# Binder replacements against an antibiotic biosynthesis monooxygenase

An arginine on a helix of the target, an antibiotic biosynthesis monooxygenase from Lentisphaerota, offers a binder both a charged tip for hydrogen bonds and a hydrocarbon stem to lean against. The site also includes leucines, methionines, a glutamine and a strand with accessible backbone.

Target sequence: MIYVLATSELNEGCKEKFLEIVKANVPKVLAEEGCIMYTPTVDFPSGLSAQKEVRANSVTFIEGWESMDHLMKHLQSAHMAEFRKNVNGMRKSSTMNVVTPA

Starting minibinder, 91 residues: QSLKSNIIVIKIFYLLFLLQLGNFPDGITQDAVYELFKKYQKEFEKENGGKKQTYKSYEKAEKVNKKEKKKIKKEVKKEAKKEAKKLKAAQ

Here is the predicted structure of the unmutated complex.
């Protein structure tokens, strides 16, 4: 069981189009073998002081995969290659954390 | 898994991470990274009887080549810059 928390900071003006492309790709990802969860999210204005910023141009992917092999197959899939082509130039920076239940 | 295969799989994983993150070092393009990724996948398959890399092959390669990992990434960056120039010249 592998979870992924991946956040992309998007270039100004790209978020709406980026999310459109992401949402079109989500059903293809969910159909992959070993995909448990694949959810694009945006910051929620919680009002909680521990949430230092509501990041206007950030998208966070919350993912679940049965194994690293399934995650690796996902990253190499044709629909992910097409996704990367379609969003090329929209991402300013990204981080990724790969975690497992303790 | 051979020493050559270990180096190839480290290159594949590094390129795959660049593709997933979508933010590339100066002089390196997404298309160039993807072309090298495909090239190294073919090389791995050739060296491994047509079999694709697995996570276990990455784990093994990382443990054996821990000190060399930085050098390998540097070499891949140089190749990606060359590939980007090649693709630009072909436009």
């Amino acid at each position: 069981m592998i979870y992924v928390l991946a956040t992309s900071e998007l270039n100004e003006g790209c978020k709406e189009k980026f999310l459109e492309i992401v949402k079109a790709n989500v059903p293809k990802v969910l159909a992959e073998e070993g995909c448990i969860m694949y959810t694009p999210t945006v910051d929620f204005p919680s009002g909680l002081s521990a949430q230092k910023e509501v990041r206007a141009n950030s998208v966070t992917f919350i993912e679940g995969w049965e194994s690293m092999d399934h995650l690796m197959k996902h990253l190499q899939s044709a629909h992910m290659a097409e996704f990367r082509k379609n969003v090329n130039g929209m991402r300013k920076s990204s981080t990724m954390n790969v975690v497992t239940p303790a | 898994q051979s020493l050559k295969s270990n180096i190839i799989v480290i290159k594949i994983f590094y390129l795959l991470f660049l593709l997933q993150l979508g933010n590339f070092p100066d002089g390196i393009t997404q298309d160039a990274v993807y072309e090298l990724f495909k090239k190294y996948q073919k090389e791995f398959e050739k060296e491994n009887g047509g079999k694709k890399q697995t996570y276990k092959s990455y784990e093994k390669a990382e443990k054996v080549n821990k000190k060399e990992k930085k050098k390998i990434k540097k070499e891949v960056k140089k190749e990606a810059k060359k590939e980007a120039k090649k693709l630009k010249a072909a436009q």

All structures and outcomes here are computed predictions, untested by experiment. Each trial alters the current lead, the best binder so far.

## Asn23 to Ile

Does the Asn23 to Ile variant bind more tightly than the starting design?

Yes, it is predicted to, and it becomes the current lead. In this binder loop, asparagine hydrogen-bonds to the backbone of target Lys92, whereas isoleucine rests against target Arg91 and Ser93. Binder Gly22 gains a backbone hydrogen bond to Arg91, while binder Gln20 loses its bonds to target Arg84 and Arg91. A branched hydrophobic residue may seat the loop better.

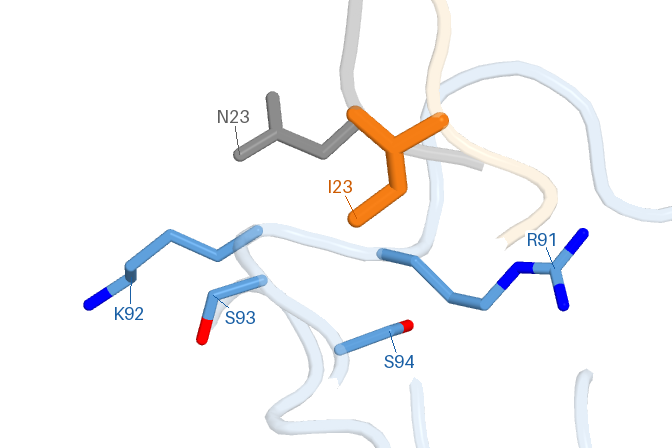
Binder Asn23 (gray) to Ile (orange), with target Arg91, Lys92, Ser93 and Ser94 in blue. Dashes in these pictures mark polar contacts in a single prediction; a bond that most other predictions lack is treated as absent in the text.

## Gln30 to Val, Gln53 to Met, Tyr55 to Lys

What is their combined effect on binding?

Strongly negative, by prediction. In the current lead, binder Gln30 hydrogen-bonds to target Ala81 and Arg84, binder Tyr55 lies against target Met68, and binder Gln53 is peripheral. The variant cannot be placed reliably on the target, so its contacts offer no explanation.

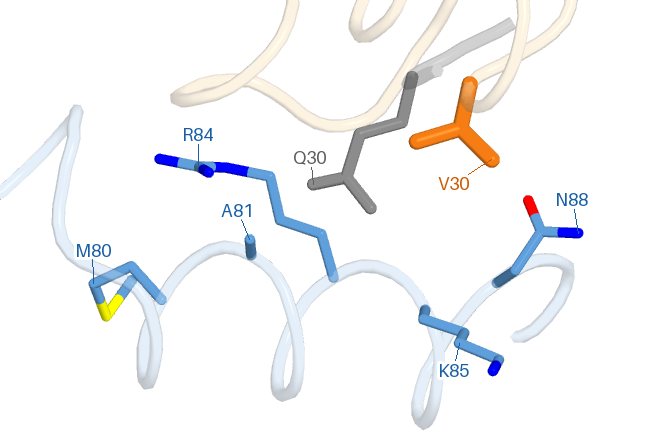
Binder Gln30 to Val, with target Ala81, Arg84 and Lys85.

## Leu16 to Trp, Tyr34 to Thr, Thr54 to His

Do these replacements damage the interface?

Yes, predicted binding suffers badly. Tryptophan meets target Met72 and Leu75 as leucine does, though with much more bulk. Threonine gives up tyrosine's contact with target Ala81 and its hydrogen bond to the Leu75 backbone, while binder position 54 stays marginal. No single replacement can be blamed.

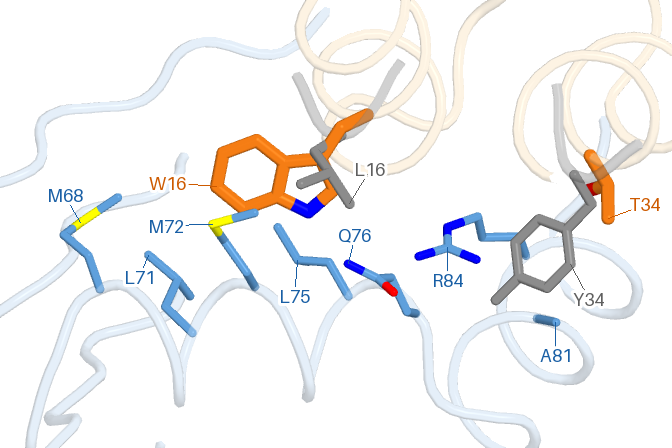
Binder Leu16 to Trp and Tyr34 to Thr, with target Met72, Leu75 and Ala81.

## Gln20 to Lys, Ile23 to Leu, Gln30 to Phe

Does this variant bind more tightly than the current lead?

No, modelled binding is far weaker. Lysine adds a salt bridge to target Glu63, and leucine spreads along target Arg91 through Ser94. However, phenylalanine forfeits the hydrogen bonds to target Ala81 and Arg84, and binder Gly22 loses its bond to Arg91. These losses, or the cost of burying a charge near target Leu75 and Met96, may outweigh the salt bridge.

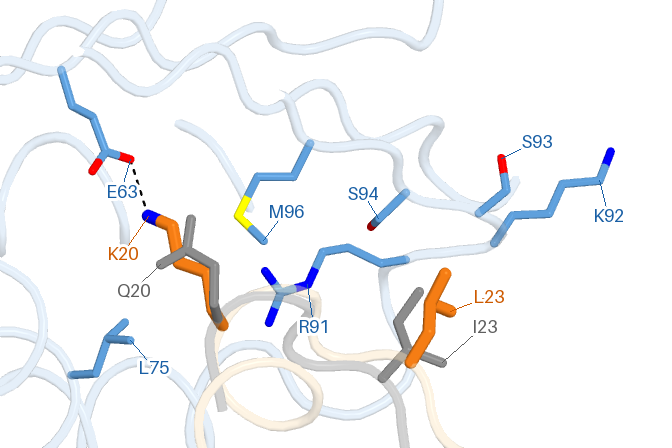
Binder Gln20 to Lys and Ile23 to Leu, with target Glu63, Leu75, Arg91 and Met96.

## Leu16 to Phe

What does Leu16 to Phe do to binding, in brief?

The predicted effect is strongly negative. From the binder's first helix, the ring keeps leucine's contacts with target Met72 and Leu75 and also reaches Leu71. Yet binder Leu19 and Gly22 lose their backbone hydrogen bonds to the target, suggesting that the extra bulk displaces the helix.

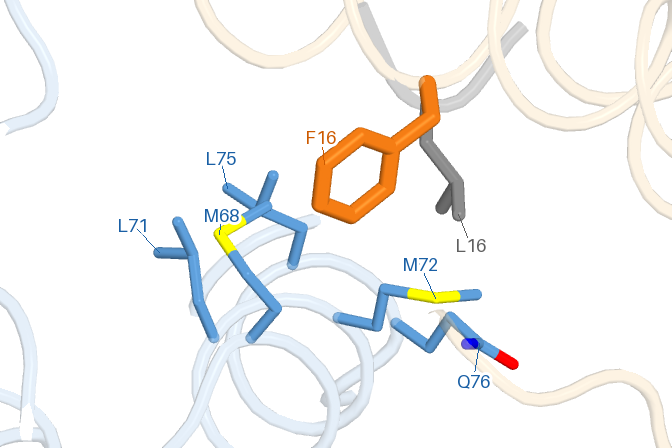
Binder Leu16 to Phe, with target Leu71, Met72 and Leu75.

## Tyr34 to Lys

Does Tyr34 to Lys harm the interface?

No, binding is expected to hold about level, and the current lead stays. Tyrosine, on the binder's second helix, touches target Ala81 and hydrogen-bonds to the backbone of target Leu75. Lysine only grazes Ala81, so those interactions appear dispensable.

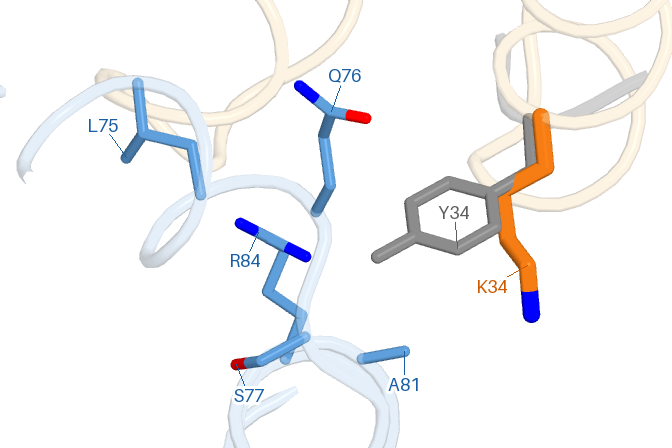
Binder Tyr34 to Lys, with target Leu75 and Ala81.

## Tyr55 to Ala

Does Tyr55 to Ala give tighter binding?

No, computed binding is much weaker. On the binder's third helix, alanine still touches target Met68 and keeps the backbone hydrogen bond to target Asp69. Elsewhere, binder Leu16 leaves target Met72, and binder Gly22 loses its bond to target Arg91. The ring may help hold the whole binder in position.

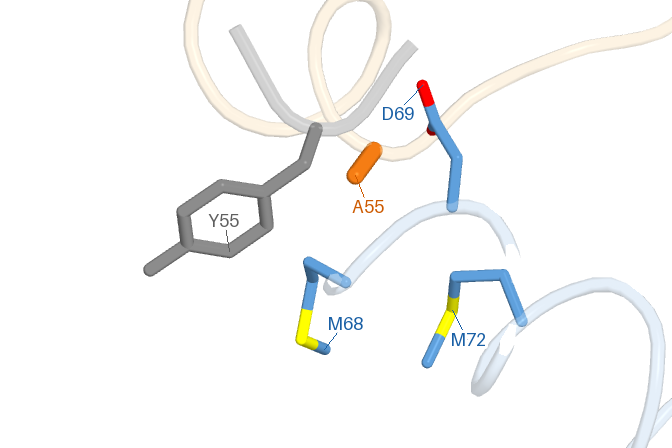
Binder Tyr55 to Ala, with target Met68, Asp69 and Met72.

## Phe37 to Leu

What is the predicted effect of Phe37 to Leu on binding?

Positive, and this variant becomes the current lead. Both side chains reach from the binder's second helix to target Gln76. With leucine, binder Gln41 gains a hydrogen bond to Gln76 and binder Leu19 reaches target Leu75. The smaller residue may let its neighbours settle closer.

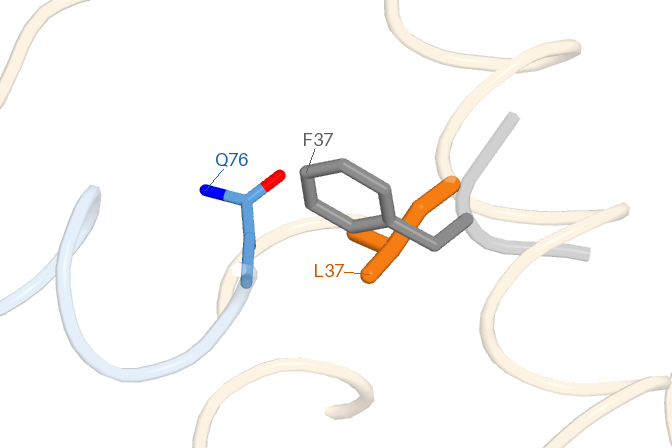
Binder Phe37 to Leu, with target Gln76.

## Gln41 to Asn

Is the interface damaged by Gln41 to Asn?

No, predicted binding is essentially unchanged, and the current lead is kept. The shorter amide, on the binder's second helix, loses the hydrogen bond to target Gln76 and only brushes it. That bond alone seems to contribute little.

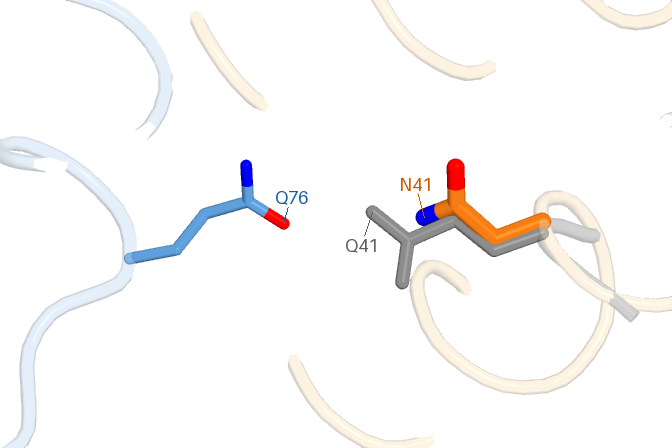
Binder Gln41 to Asn, with target Gln76.

## Gln20 to Met, Tyr34 to Glu, Tyr55 to Phe

Does this combination bind more tightly than the current lead?

No, it is predicted to bind more weakly. Methionine adds contact with target Leu71, glutamate trades tyrosine's contacts for a salt bridge to target Arg84, and phenylalanine keeps target Met68 but not Met72. Binder Leu16 and Leu19 both leave target Leu75, and Leu19 loses its backbone bond to Arg84. That loosening of the first helix may explain the decline.

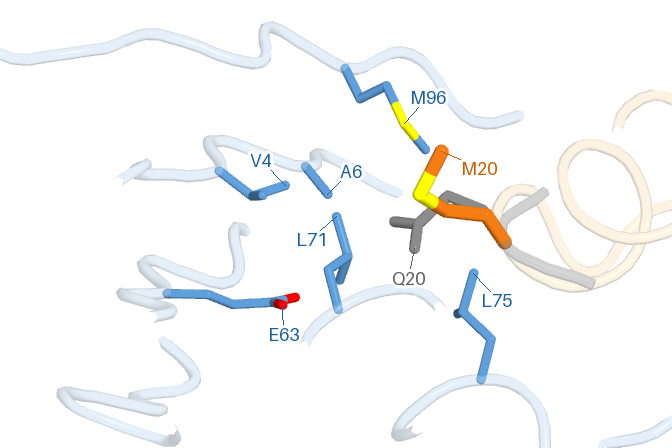
Binder Gln20 to Met, with target Leu71, Leu75 and Met96.

## Gln41 to Val

What is the effect of Gln41 to Val on binding?

Negative, as modelled. Valine cannot form glutamine's hydrogen bond to target Gln76 and finds no lasting target contact. Since asparagine is tolerated without that bond, the cost may lie in lost polarity or in valine's branching close to the helix backbone.

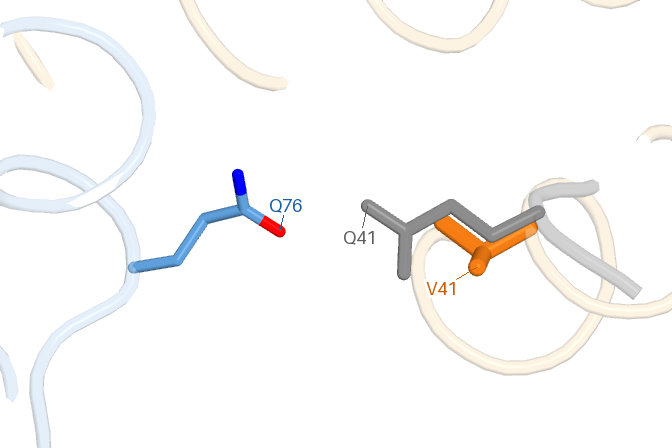
Binder Gln41 to Val, with target Gln76.

## Leu19 to Val

Does Leu19 to Val hurt the interface?

Yes, binding is expected to suffer greatly. This first-helix position keeps its contacts with target Leu75 and Arg84, including the backbone hydrogen bond. The losses fall on the binder's second helix: Gln30 and Tyr34 lose bonds to target Arg84 and Ser77, respectively, and binder Leu37 leaves target Gln76. Leucine's longer reach may support the fit of both helices.

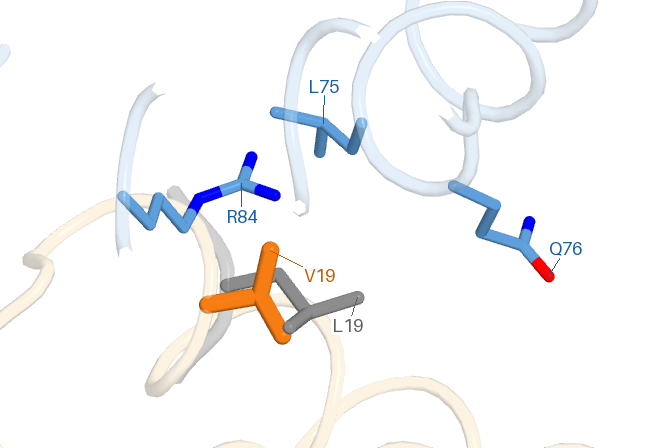
Binder Leu19 to Val, with target Leu75, Gln76 and Arg84.

## Phe24 to Arg, Tyr34 to Gln, Thr54 to Glu

Is binding tighter with these replacements?

No, it is predicted to be far weaker. Binder loop positions 24 and 54 remain at the fringe, while glutamine retains only a faint touch on target Ala81. Binder Gly22 and Gln30 lose bonds to target Arg91 and Arg84, respectively. Since position 34 tolerates lysine, the new loop charges may be responsible, but neither is tested alone.

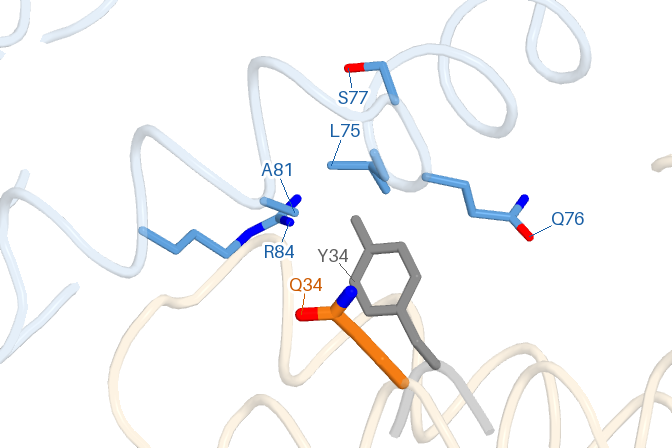
Binder Tyr34 to Gln, with target Leu75, Ala81 and Arg84.

## Tyr55 to Phe

How does Tyr55 to Phe rate for predicted binding?

Neutral, so the current lead stands. Phenylalanine preserves the contacts with target Met68 and Met72 and the backbone bond to target Asp69. Set beside the alanine result, this suggests that the ring matters and the hydroxyl does not. Aromatic faces generally pair well with methionine.

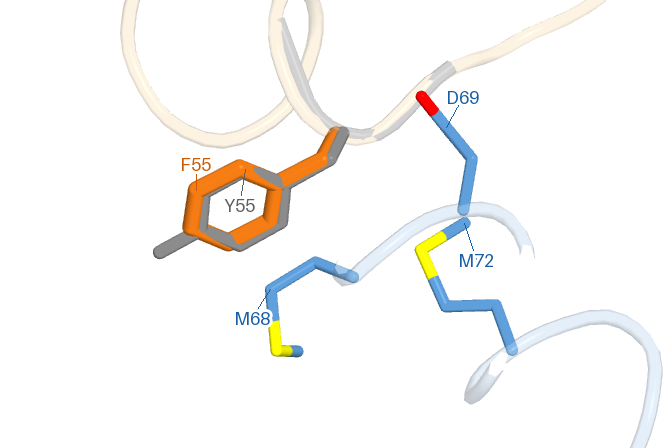
Binder Tyr55 to Phe, with target Met68, Asp69 and Met72.

## Ile23 to Trp, Tyr34 to Ile, Tyr55 to Lys

Does this set damage the interface?

Yes, computed binding falls steeply. Tryptophan merely skims target Arg91 through Ser93, isoleucine at binder position 34 hardly reaches target Ala81, and lysine abandons target Met68 and Met72. Losing the ring at binder position 55 is a plausible cause, though all three positions lose contact together.

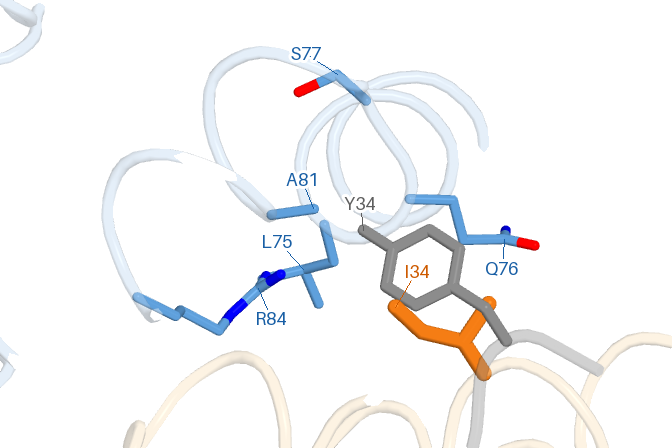
Binder Tyr34 to Ile, with target Leu75, Ala81 and Arg84.

## Gln30 to Arg

Does the Gln30 to Arg variant hold the target more tightly?

No, predicted binding is weaker. From the binder's second helix, glutamine hydrogen-bonds to target Arg84 and the backbone of target Ala81. Arginine makes neither bond and lies against target Arg84 and Lys85, where like charges probably repel.

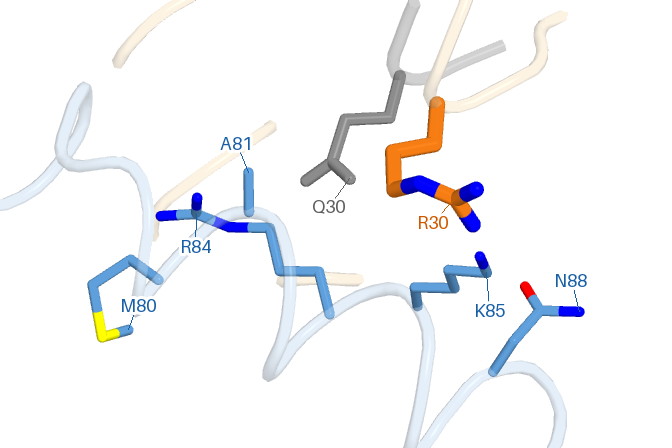
Binder Gln30 to Arg, with target Ala81, Arg84 and Lys85.

## Phe17 to Glu, Tyr34 to Leu, Gln53 to Val

What is their joint effect on binding?

Positive, by prediction, and the variant becomes the current lead. Glutamate lightly touches target Met96, where phenylalanine has no consistent contact. Leucine sheds tyrosine's hydrogen bonds and only grazes target Ala81. Binder position 53 stays marginal near target Met72, which binder Tyr55 no longer rests against. The contacts do not explain the gain, and no one replacement can take the credit.

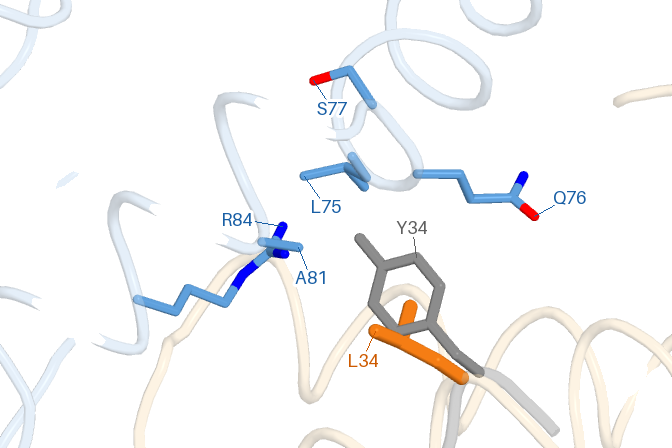
Binder Tyr34 to Leu, with target Leu75, Ala81 and Arg84.

## Which design comes out best?

The best design carries Phe17 to Glu, Asn23 to Ile, Tyr34 to Leu, Phe37 to Leu and Gln53 to Val. Its interface is modelled with confidence, and it is predicted to bind far better than the start.

Final sequence: QSLKSNIIVIKIFYLLELLQLGIFPDGITQDAVLELLKKYQKEFEKENGGKKVTYKSYEKAEKVNKKEKKKIKKEVKKEAKKEAKKLKAAQ

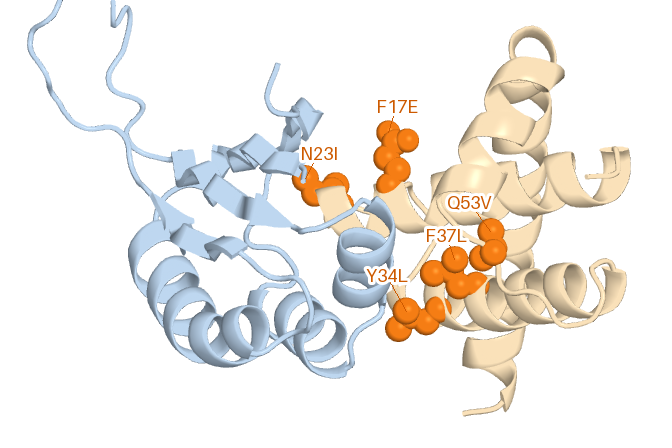
The final complex, with the target pale blue, the binder pale orange and side chains that differ from the start as orange spheres.

## What does this target want from a binder?

The predictions favor leucines at binder positions 16, 19 and 37, facing target Met72, Leu75, Gln76 and Arg84, with binder Gln20 against target Leu75 and Met96. They favor isoleucine at binder position 23, alongside backbone hydrogen bonds from binder Leu21 and Gly22 to target Ser94 and Arg91.

Elsewhere on the binder, they favor glutamine at 30 for target Ala81 and Arg84, an amide at 41 near target Gln76, and an aromatic ring at 55 against target Met68. Binder position 34 can do without tyrosine.

They disfavor aromatic bulk at binder positions 16 and 37, valine at 19 or 41, arginine at 30 and alanine at 55. An added contact or salt bridge is not expected to help when the backbone hydrogen bonds to the target's arginines give way with it.